Side-chain choices for a nanobody against a cyclophilin-like domain-containing protein

This site on a cyclophilin-like domain-containing protein poses a mixed chemical problem. Its strands and loops present aromatic rings alongside acidic and other polar groups, so a binder has to cover the rings while replacing the hydrogen bonds that the polar groups would otherwise make with water.

Target sequence: MSLALIINGTTLHVTLANNSSAEELKKKLSSGNVTINMKDYSNFEKVGDLGFSLPTNDEDIHTDFGDLILYEGHYFVIYYDKNHWNFTKIGKIQNISQNELKKLLGSGNVTVTLKLGSN

Starting nanobody: QVQLVESGGGVVQPGRSLRLSCAASGFIFINSTMGWYRQAPGKQRELVASINTSSGNTYYADSVKGRFTISRDNSKNTMYLQMNSLKPEDTAVYYCAKSSSQYIEDDVSVWGQGTQVTVSS

A model of the two together, with the target as the first chain:
């Protein structure tokens, strides 16, 4: 099961977590793509509001680059470095290095589009 | 009872340093976001720095980056703010704050009483 992120014209493929949060996100994306304006948080994550709520499945999670997180039911978070908190995992970006991800995301605000993947 | 007690404020000359401490009790310190806010007379209270006490990850306001360092000692349930290269505009009452959110600005659940920092020109 897959999702895609579109960032600055580049498509990234995501392996979704097996949980109700990821399943509800897929349902939302069946109705159309979701575009999120994201800001940088302290040089380890990009965060933006989904514009809707999803069910949470919080666990004690140590994040690393490529991890996609739902926080507090409505924040969508892309990690490009390490953190630790009670988070809901949405998925993981595949086939990208940390440096490539950081370059693609840039140092400031970034707009990201979520869409259903073909796989 | 959850309590936050600040200390270390004072009057200093521009360019000098101060170290603030926040002693915490009544909650599990290592599973918190802690931070320092400041309020100058006639201004809004503003976030200066925060720390995830578990991961050690930090956030700094642009106005203090490179000059201030937030840290913690989990064995003493204490958070610190090392303030270097102090400027007159850093003059404020500094408050310790605790949140159960990773983003401290979303929900501050406990405030300290504040400690005065005065940087005289």
């Amino acid at each position: 099961m897959s999702l895609a992120l579109i960032i600055n014209g580049t498509t990234l493929h995501v392996t979704l977590a097996n949980n109700s949060s990821a399943e509800e996100l897929k349902k939302k994306l069946s109705s159309g793509n979701v575009t999120i304006n994201m800001k940088d948080y302290s040089n380890f994550e990009k965060v933006g509001d989904l514009g809707f709520s999803l069910p949470t499945n919080d666990e004690d999670i140590h994040t690393d680059f490529g991890d996609l997180i739902l926080y507090e039911g409505h924040y969508f978070v892309i990690y490009y470095d390490k953190n630790h908190w009670n988070f809901t995992k949405i998925g993981k970006i595949q086939n990208i290095s940390q440096n490539e991800l950081k370059k693609l995301l840039g140092s400031g605000n970034v707009t990201v589009t979520l869409k259903l993947g073909s796989n | 009872q959850v309590q936050l007690v600040e200390s270390g404020g004072g009057v200093v000359q521009p360019g000098r340093s101060l170290r603030l401490s926040c002693a915490a009790s009544g909650f599990i310190f290592i599973n918190s976001t802690m931070g320092w806010y400041r309020q100058a007379p006639g201004k809004q209270r503003e976030l200066v720095a925060s720390i995830n006490t578990s991961s050690g990850n930090t956030y700094y306001a642009d106005s203090v980056k490179g000059r201030f360092t937030i840290s913690r000692d989990n064995s003493k349930n204490t958070m610190y703010l090392q303030m270097n290269s102090l400027k007159p505009e850093d003059t404020a009452v500094y408050y310790c704050a605790k949140s159960s959110s990773q983003y401290i600005e979303d929900d501050v659940s406990v405030w300290g009483q504040g400690t005065q920092v005065t940087v005289s020109s």

Numbering is sequential along each chain and follows no antibody scheme. All structures, and all verdicts on whether a change strengthens, weakens or maintains binding, are computed rather than measured. Each candidate is compared with the parent sequence, the best design up to that point, and every change is in the nanobody.

1. Q: Binder S101, in CDR3, hydrogen-bonds to target E72. What follows from changing S to T at position 101? A: The change is predicted to impair binding severely, and no reliable bound arrangement emerges. Threonine keeps the hydroxyl, so its added methyl group may crowd the site or disturb the loop.

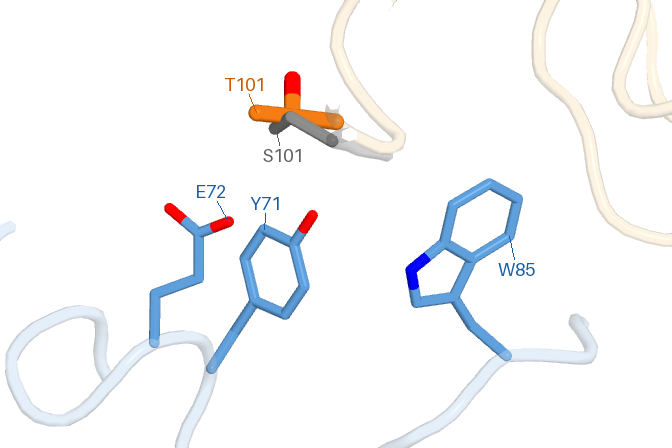
S to T at position 101 near target Y71, E72 and W85, with the old side chain gray, the new one orange and target residues blue. Dashes in these pictures mark polar contacts in a single prediction; the discussion ignores those that don't recur across predictions.

2. Q: Binder S55, in CDR2, hydrogen-bonds to target N83 and rests against H84. Binder Y103, in CDR3, lies against target Y41, E45, V47, Y71 and Y75 and hydrogen-bonds to E45. How does S to H at position 55 with Y to W at position 103 fare? A: This candidate is far inferior by the score, and its contacts are uncertain. Both side chains grow and lose a hydroxyl, so either could be responsible.

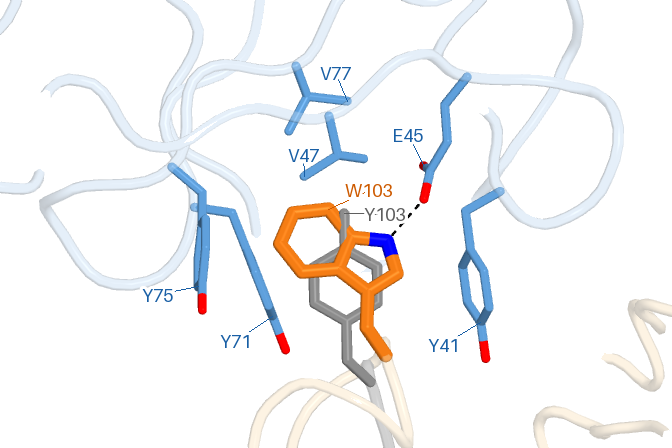
Y to W at position 103, among target Y41, E45, V47, Y71, Y75 and V77.

3. Q: Binder Y59, in CDR2, touches target Y41, while binder Y103 sits among the target tyrosines and bonds to E45. What about Y to L at position 59 with Y to I at position 103? A: The pair is predicted to be very damaging, leaving no dependable model of the complex. Smaller aliphatic groups may fail to replace the ring contacts, and neither can hydrogen-bond.

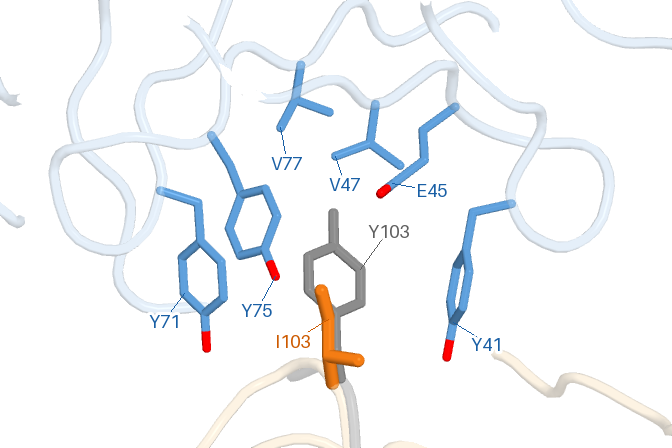
Y to I at position 103, overlaid on the parent's pose near target Y41, E45, Y71 and Y75.

4. Q: Binder D106, in CDR3, hydrogen-bonds to target Y75 but lies near the like charge of target E72. What does D to T at position 106 do? A: It is predicted to impair binding greatly. The nanobody cannot be placed with confidence, but losing aspartate's hydrogen bond or its influence on loop shape may outweigh any relief from repulsion.

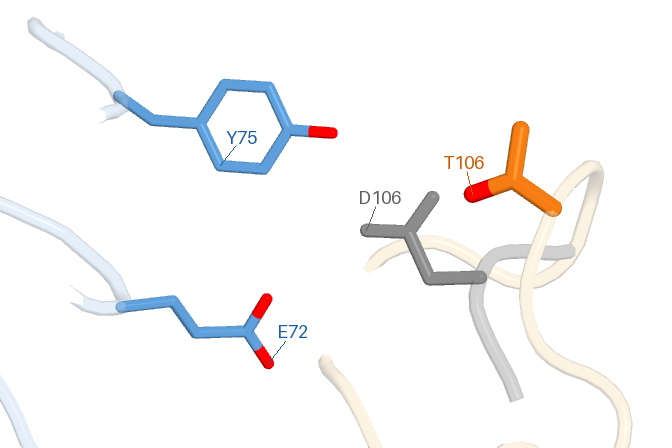
D to T at position 106, beside target E72 and Y75.

5. Q: In CDR3, binder S100 grazes target Y71 and W85. Binder Q102 nestles against target Y71, W85 and F87, hydrogen-bonding to Y79 and N83 and, through its backbone, to Y71. How does S to I at position 100 with Q to Y at position 102 compare? A: By the score it is far inferior, with no trustworthy binding geometry. A ring may not fit where glutamine does, although the bulkier isoleucine could also interfere.

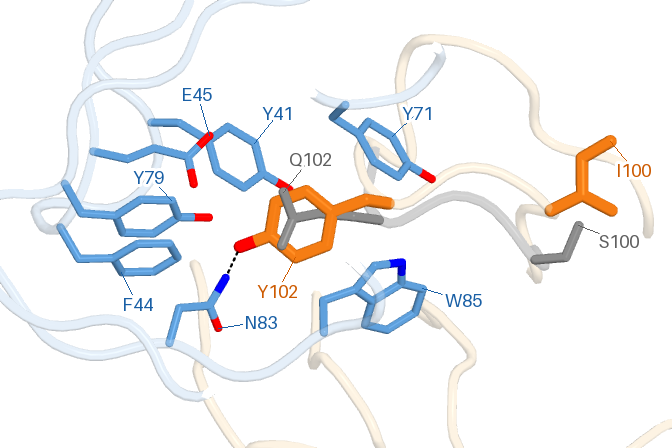
S to I at position 100 and Q to Y at position 102, with target Y71, Y79, N83 and W85.

6. Q: Binder S101 offers its hydroxyl to target E72. What is the effect of S to F at position 101? A: Phenylalanine is predicted to be highly damaging, and its contacts remain unresolved. Taken with the threonine result, this suggests that the position has little tolerance for extra bulk, polar or otherwise.

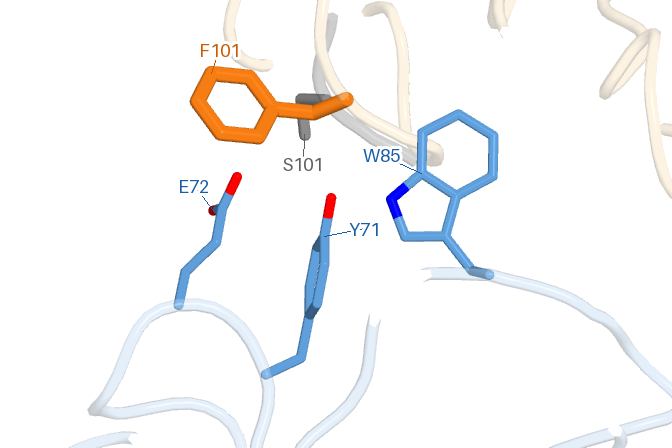
S to F at position 101, overlaid on the parent's pose with target Y71, E72 and W85.

7. Q: Binder S101 bonds to target E72, and binder Q102 to target Y79 and N83. What happens with S to N at position 101 and Q to E at position 102? A: Together they are predicted to impair binding sharply, and no convincing complex results. Asparagine adds bulk, while glutamate loses a hydrogen-bond donor and brings negative charge to an acidic site. Either may be costly.

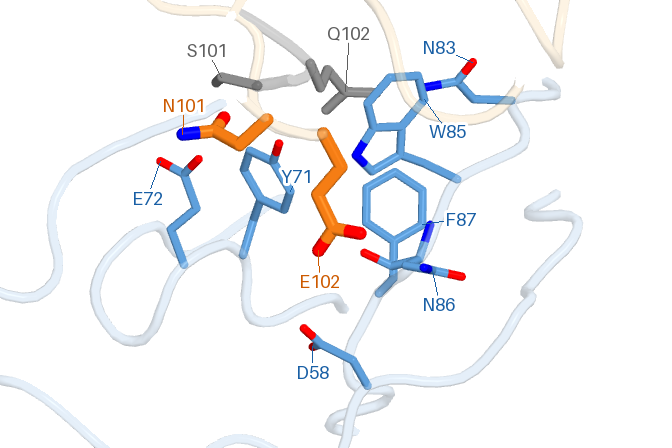
S to N at position 101 and Q to E at position 102, overlaid on the parent's pose near target Y71, E72, N83 and W85.

8. Q: Binder N52, in CDR2, touches target W85 and hydrogen-bonds to N83 and the H84 backbone; binder Y59 leans on target Y41. How does N to I at position 52 with Y to K at position 59 fare? A: It is predicted to improve binding greatly and becomes the parent sequence. I52 contacts target W85 without the former hydrogen bonds, and K59 lies against target Y41 and S42. Elsewhere, binder S54 gains a hydrogen bond to the target H84 backbone, and binder E105 now touches and hydrogen-bonds to target Y41. Isoleucine may suit the indole ring, and lysine may leave room for E105, but their contributions cannot be separated.

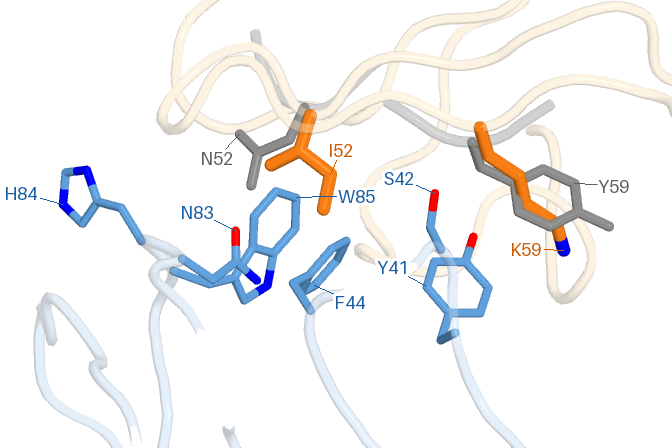
N to I at position 52 and Y to K at position 59, with target Y41, S42, N83, H84 and W85.

9. Q: Binder S50 makes only glancing contact with target Y41. What comes of S to I at position 50? A: The change is predicted to be severely damaging, and the bound orientation is unclear. A lightly touching residue need not have spare room around it, and isoleucine may displace its neighbors.

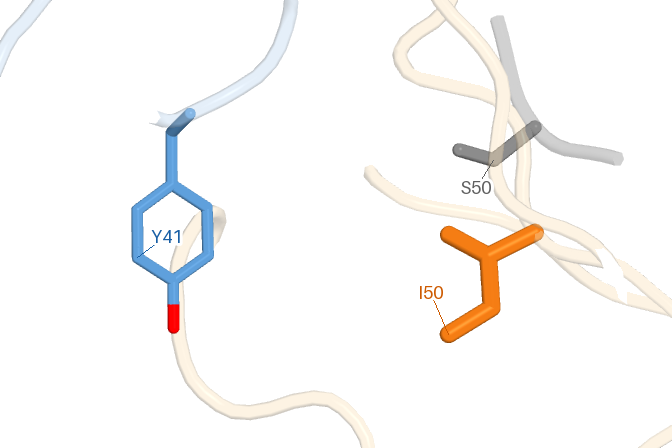
S to I at position 50, beside target Y41.

10. Q: Binder D107, in CDR3, has no consistent contact with the target. What does D to R at position 107 do? A: Arginine is predicted to be advantageous and joins the parent sequence. It forms a salt bridge with target E72. The likely explanation is that a long, positive side chain can reach and complement a carboxylate that aspartate would repel.

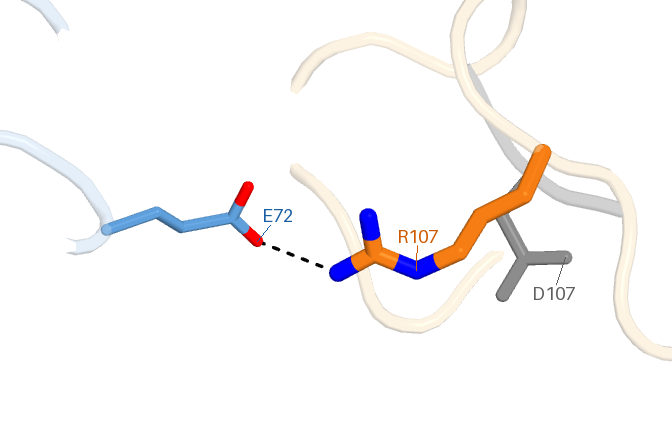
D to R at position 107, with target E72.

11. Q: Binder N57, in CDR2, touches target F44 and hydrogen-bonds to N83 and the K82 backbone; binder Q102 bonds to target Y79 and N83. What about N to R at position 57 with Q to L at position 102? A: The candidate is far inferior by the score and has no reliable placement. Leucine cannot reproduce glutamine's side-chain hydrogen bonds, a plausible cause, though this pair alone does not exclude arginine.

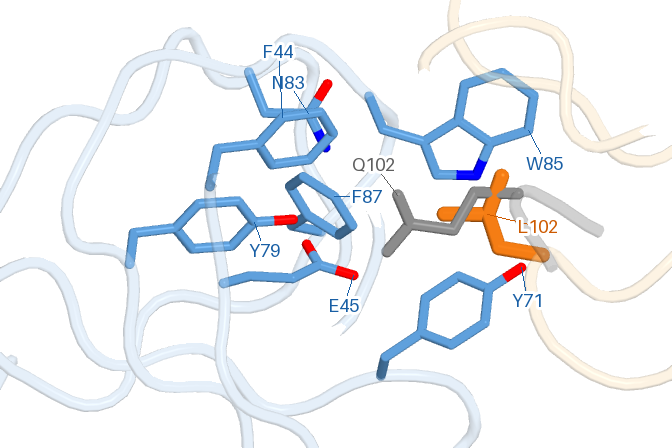
Q to L at position 102, among target Y71, Y79, N83, W85 and F87.

12. Q: Binder T33, in CDR1, brushes target W85, and binder N57 meets target F44, K82 and N83. What follows from T to Q at position 33 with N to P at position 57? A: These changes are predicted to impair binding heavily, leaving the interface undefined. Proline removes the side-chain amide and constrains the backbone, while the longer glutamine might crowd target W85.

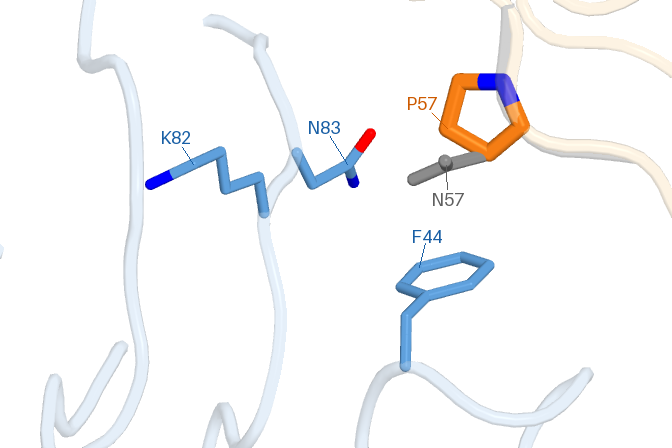
N to P at position 57, overlaid on the parent's pose with target F44, K82 and N83.

13. Q: Binder N57 contacts target F44, K82 and N83, whereas binder S109, in CDR3, has no lasting target contact. How does N to R at position 57 with S to D at position 109 compare? A: It is superior by the score, and both changes enter the parent sequence. R57 keeps the target F44 contact and K82 backbone bond, loses the N83 bond, and lies against target D81 in a salt bridge. D109 finds no steady partner. The salt bridge may help, but neither change is isolated. Arginine's acceptability here points to leucine as the problem in candidate 11.

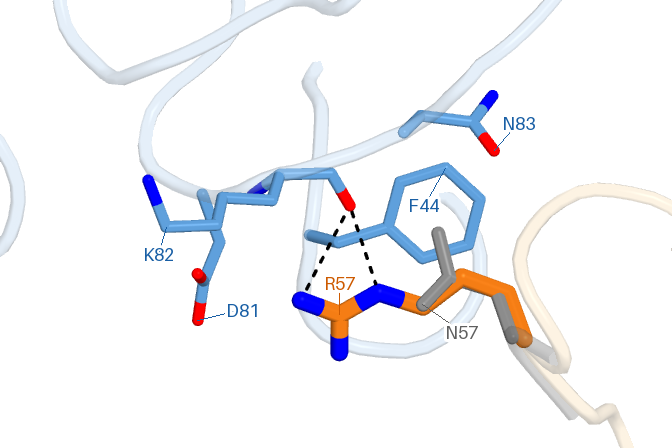
N to R at position 57, with target F44, D81, K82 and N83.

14. Q: Binder N31, in CDR1, skims target W85, while binder Q102 hydrogen-bonds among the target's rings. What is the effect of N to Y at position 31 with Q to V at position 102? A: The combination is predicted to be very damaging, with no credible bound structure. Short, nonpolar valine probably cannot stand in for glutamine, although tyrosine may contribute too.

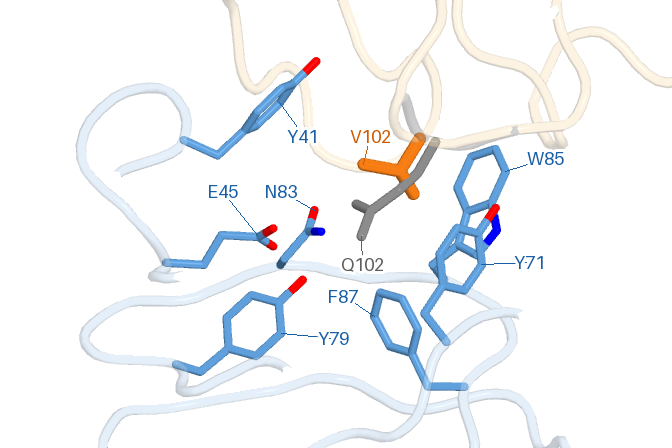
Q to V at position 102, overlaid on the parent's pose near target Y71, Y79, N83 and W85.

15. Q: Binder N31 lightly touches target W85, and binder K59 rests on target Y41 and S42. What happens with N to M at position 31 and K to W at position 59? A: By the score, the result is far inferior, and its contacts cannot be assigned confidently. Tryptophan may be too broad for this spot, but an effect of methionine remains possible.

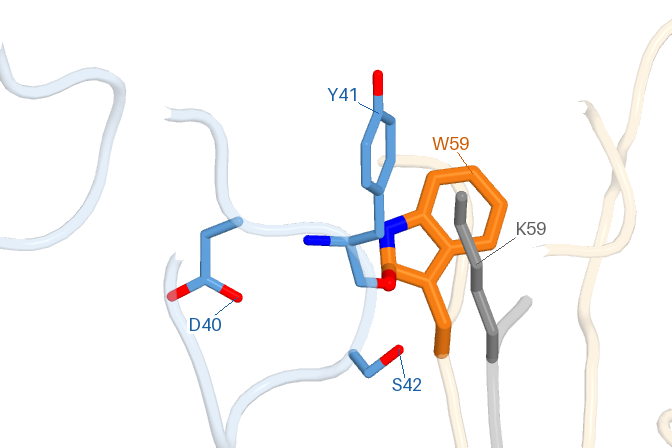
K to W at position 59, near target D40, Y41 and S42.

16. Q: Binder I30, in CDR1, has no regular target partner; binder R57 contacts target F44 and K82 and pairs with D81. How does I to S at position 30 with R to N at position 57 fare? A: The pair is predicted to be tolerated, leaving binding about the same, and the parent sequence is retained. S30 makes no steady contact. N57 keeps the target F44 and K82 contacts and exchanges the D81 salt bridge for the N83 hydrogen bond. The two arrangements may be comparable, which cautions against crediting arginine alone for candidate 13.

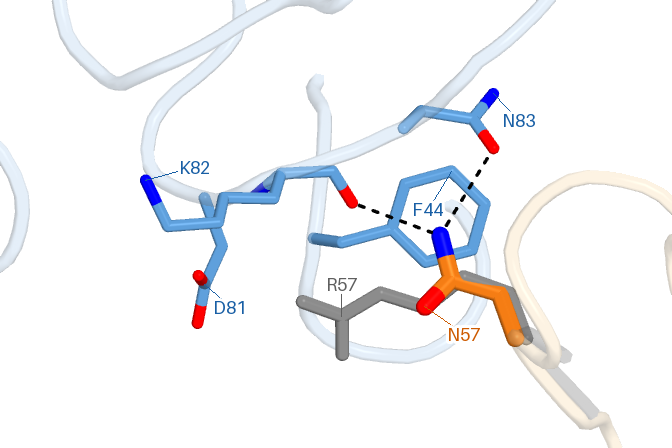
R to N at position 57, with target F44, D81, K82 and N83.

17. Q: Binder D106 bonds to target Y75 close to target E72, with which binder R107 forms a salt bridge. What comes of D to G at position 106 with R to D at position 107? A: This is predicted to impair binding greatly. G106 has no stable target contact, and D107 puts negative charge near target E72. The lost hydrogen bond and the switch from attraction to repulsion probably both matter, in keeping with candidates 4 and 10.

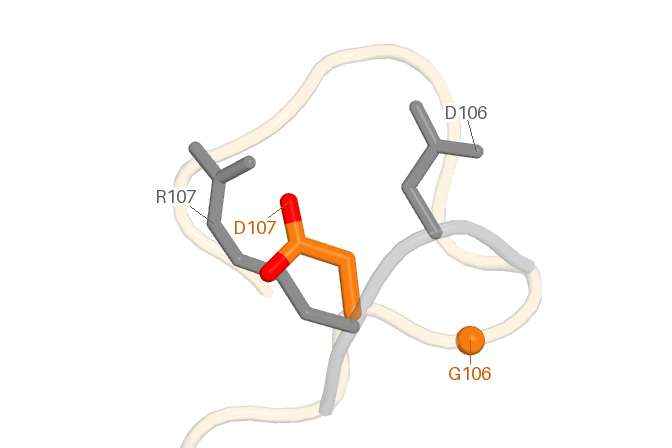
D to G at position 106 and R to D at position 107, with the parent overlaid on the candidate's pose and no target residue near enough to draw.

The best design overall is candidate 13, which carries I52, R57, K59, R107 and D109. It is far superior to the starting nanobody by the score, and its interface is predicted with confidence.

Final sequence: QVQLVESGGGVVQPGRSLRLSCAASGFIFINSTMGWYRQAPGKQRELVASIITSSGRTKYADSVKGRFTISRDNSKNTMYLQMNSLKPEDTAVYYCAKSSSQYIEDRVDVWGQGTQVTVSS

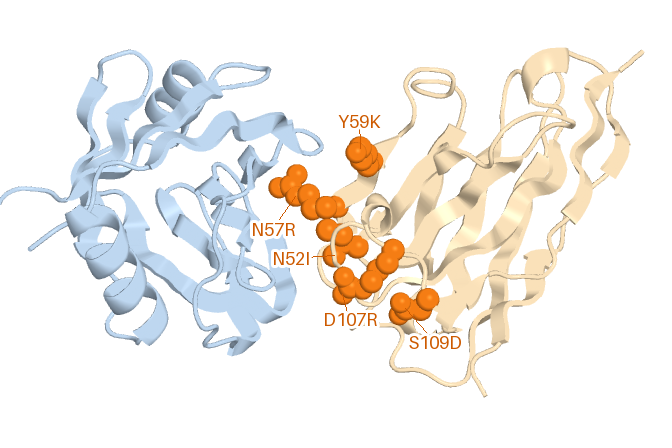
The whole final complex, with the target pale blue, the binder pale orange and side chains that differ from the start as orange spheres.

The predictions favor an interface carried by CDR3 and CDR2. In CDR3, they favor a glutamine at 102 that hydrogen-bonds among target Y71, Y79, N83, W85 and F87, and a tyrosine at 103 that combines ring contacts with a bond to target E45. Both preferences are inferred from contacts and paired changes. Single changes support a small serine at 101, aspartate at 106 facing target Y75, and a positive arginine at 107 facing target E72.

In CDR2, they favor nonpolar I52 against target W85 together with flexible K59 along target Y41 and S42, while binder S54 and S55 supply hydrogen bonds to target H84 and N83. Position 57 appears to accept either arginine or asparagine, each touching target F44 and bonding to the K82 backbone.

The predictions argue against adding bulk at binder positions 50 and 101, placing negative charge at 107, and removing D106 merely because it lies near another acid. Every candidate that replaces Q102 or Y103, or includes proline at 57 or tryptophan at 59, is predicted to bind far less well, so those choices are also best avoided.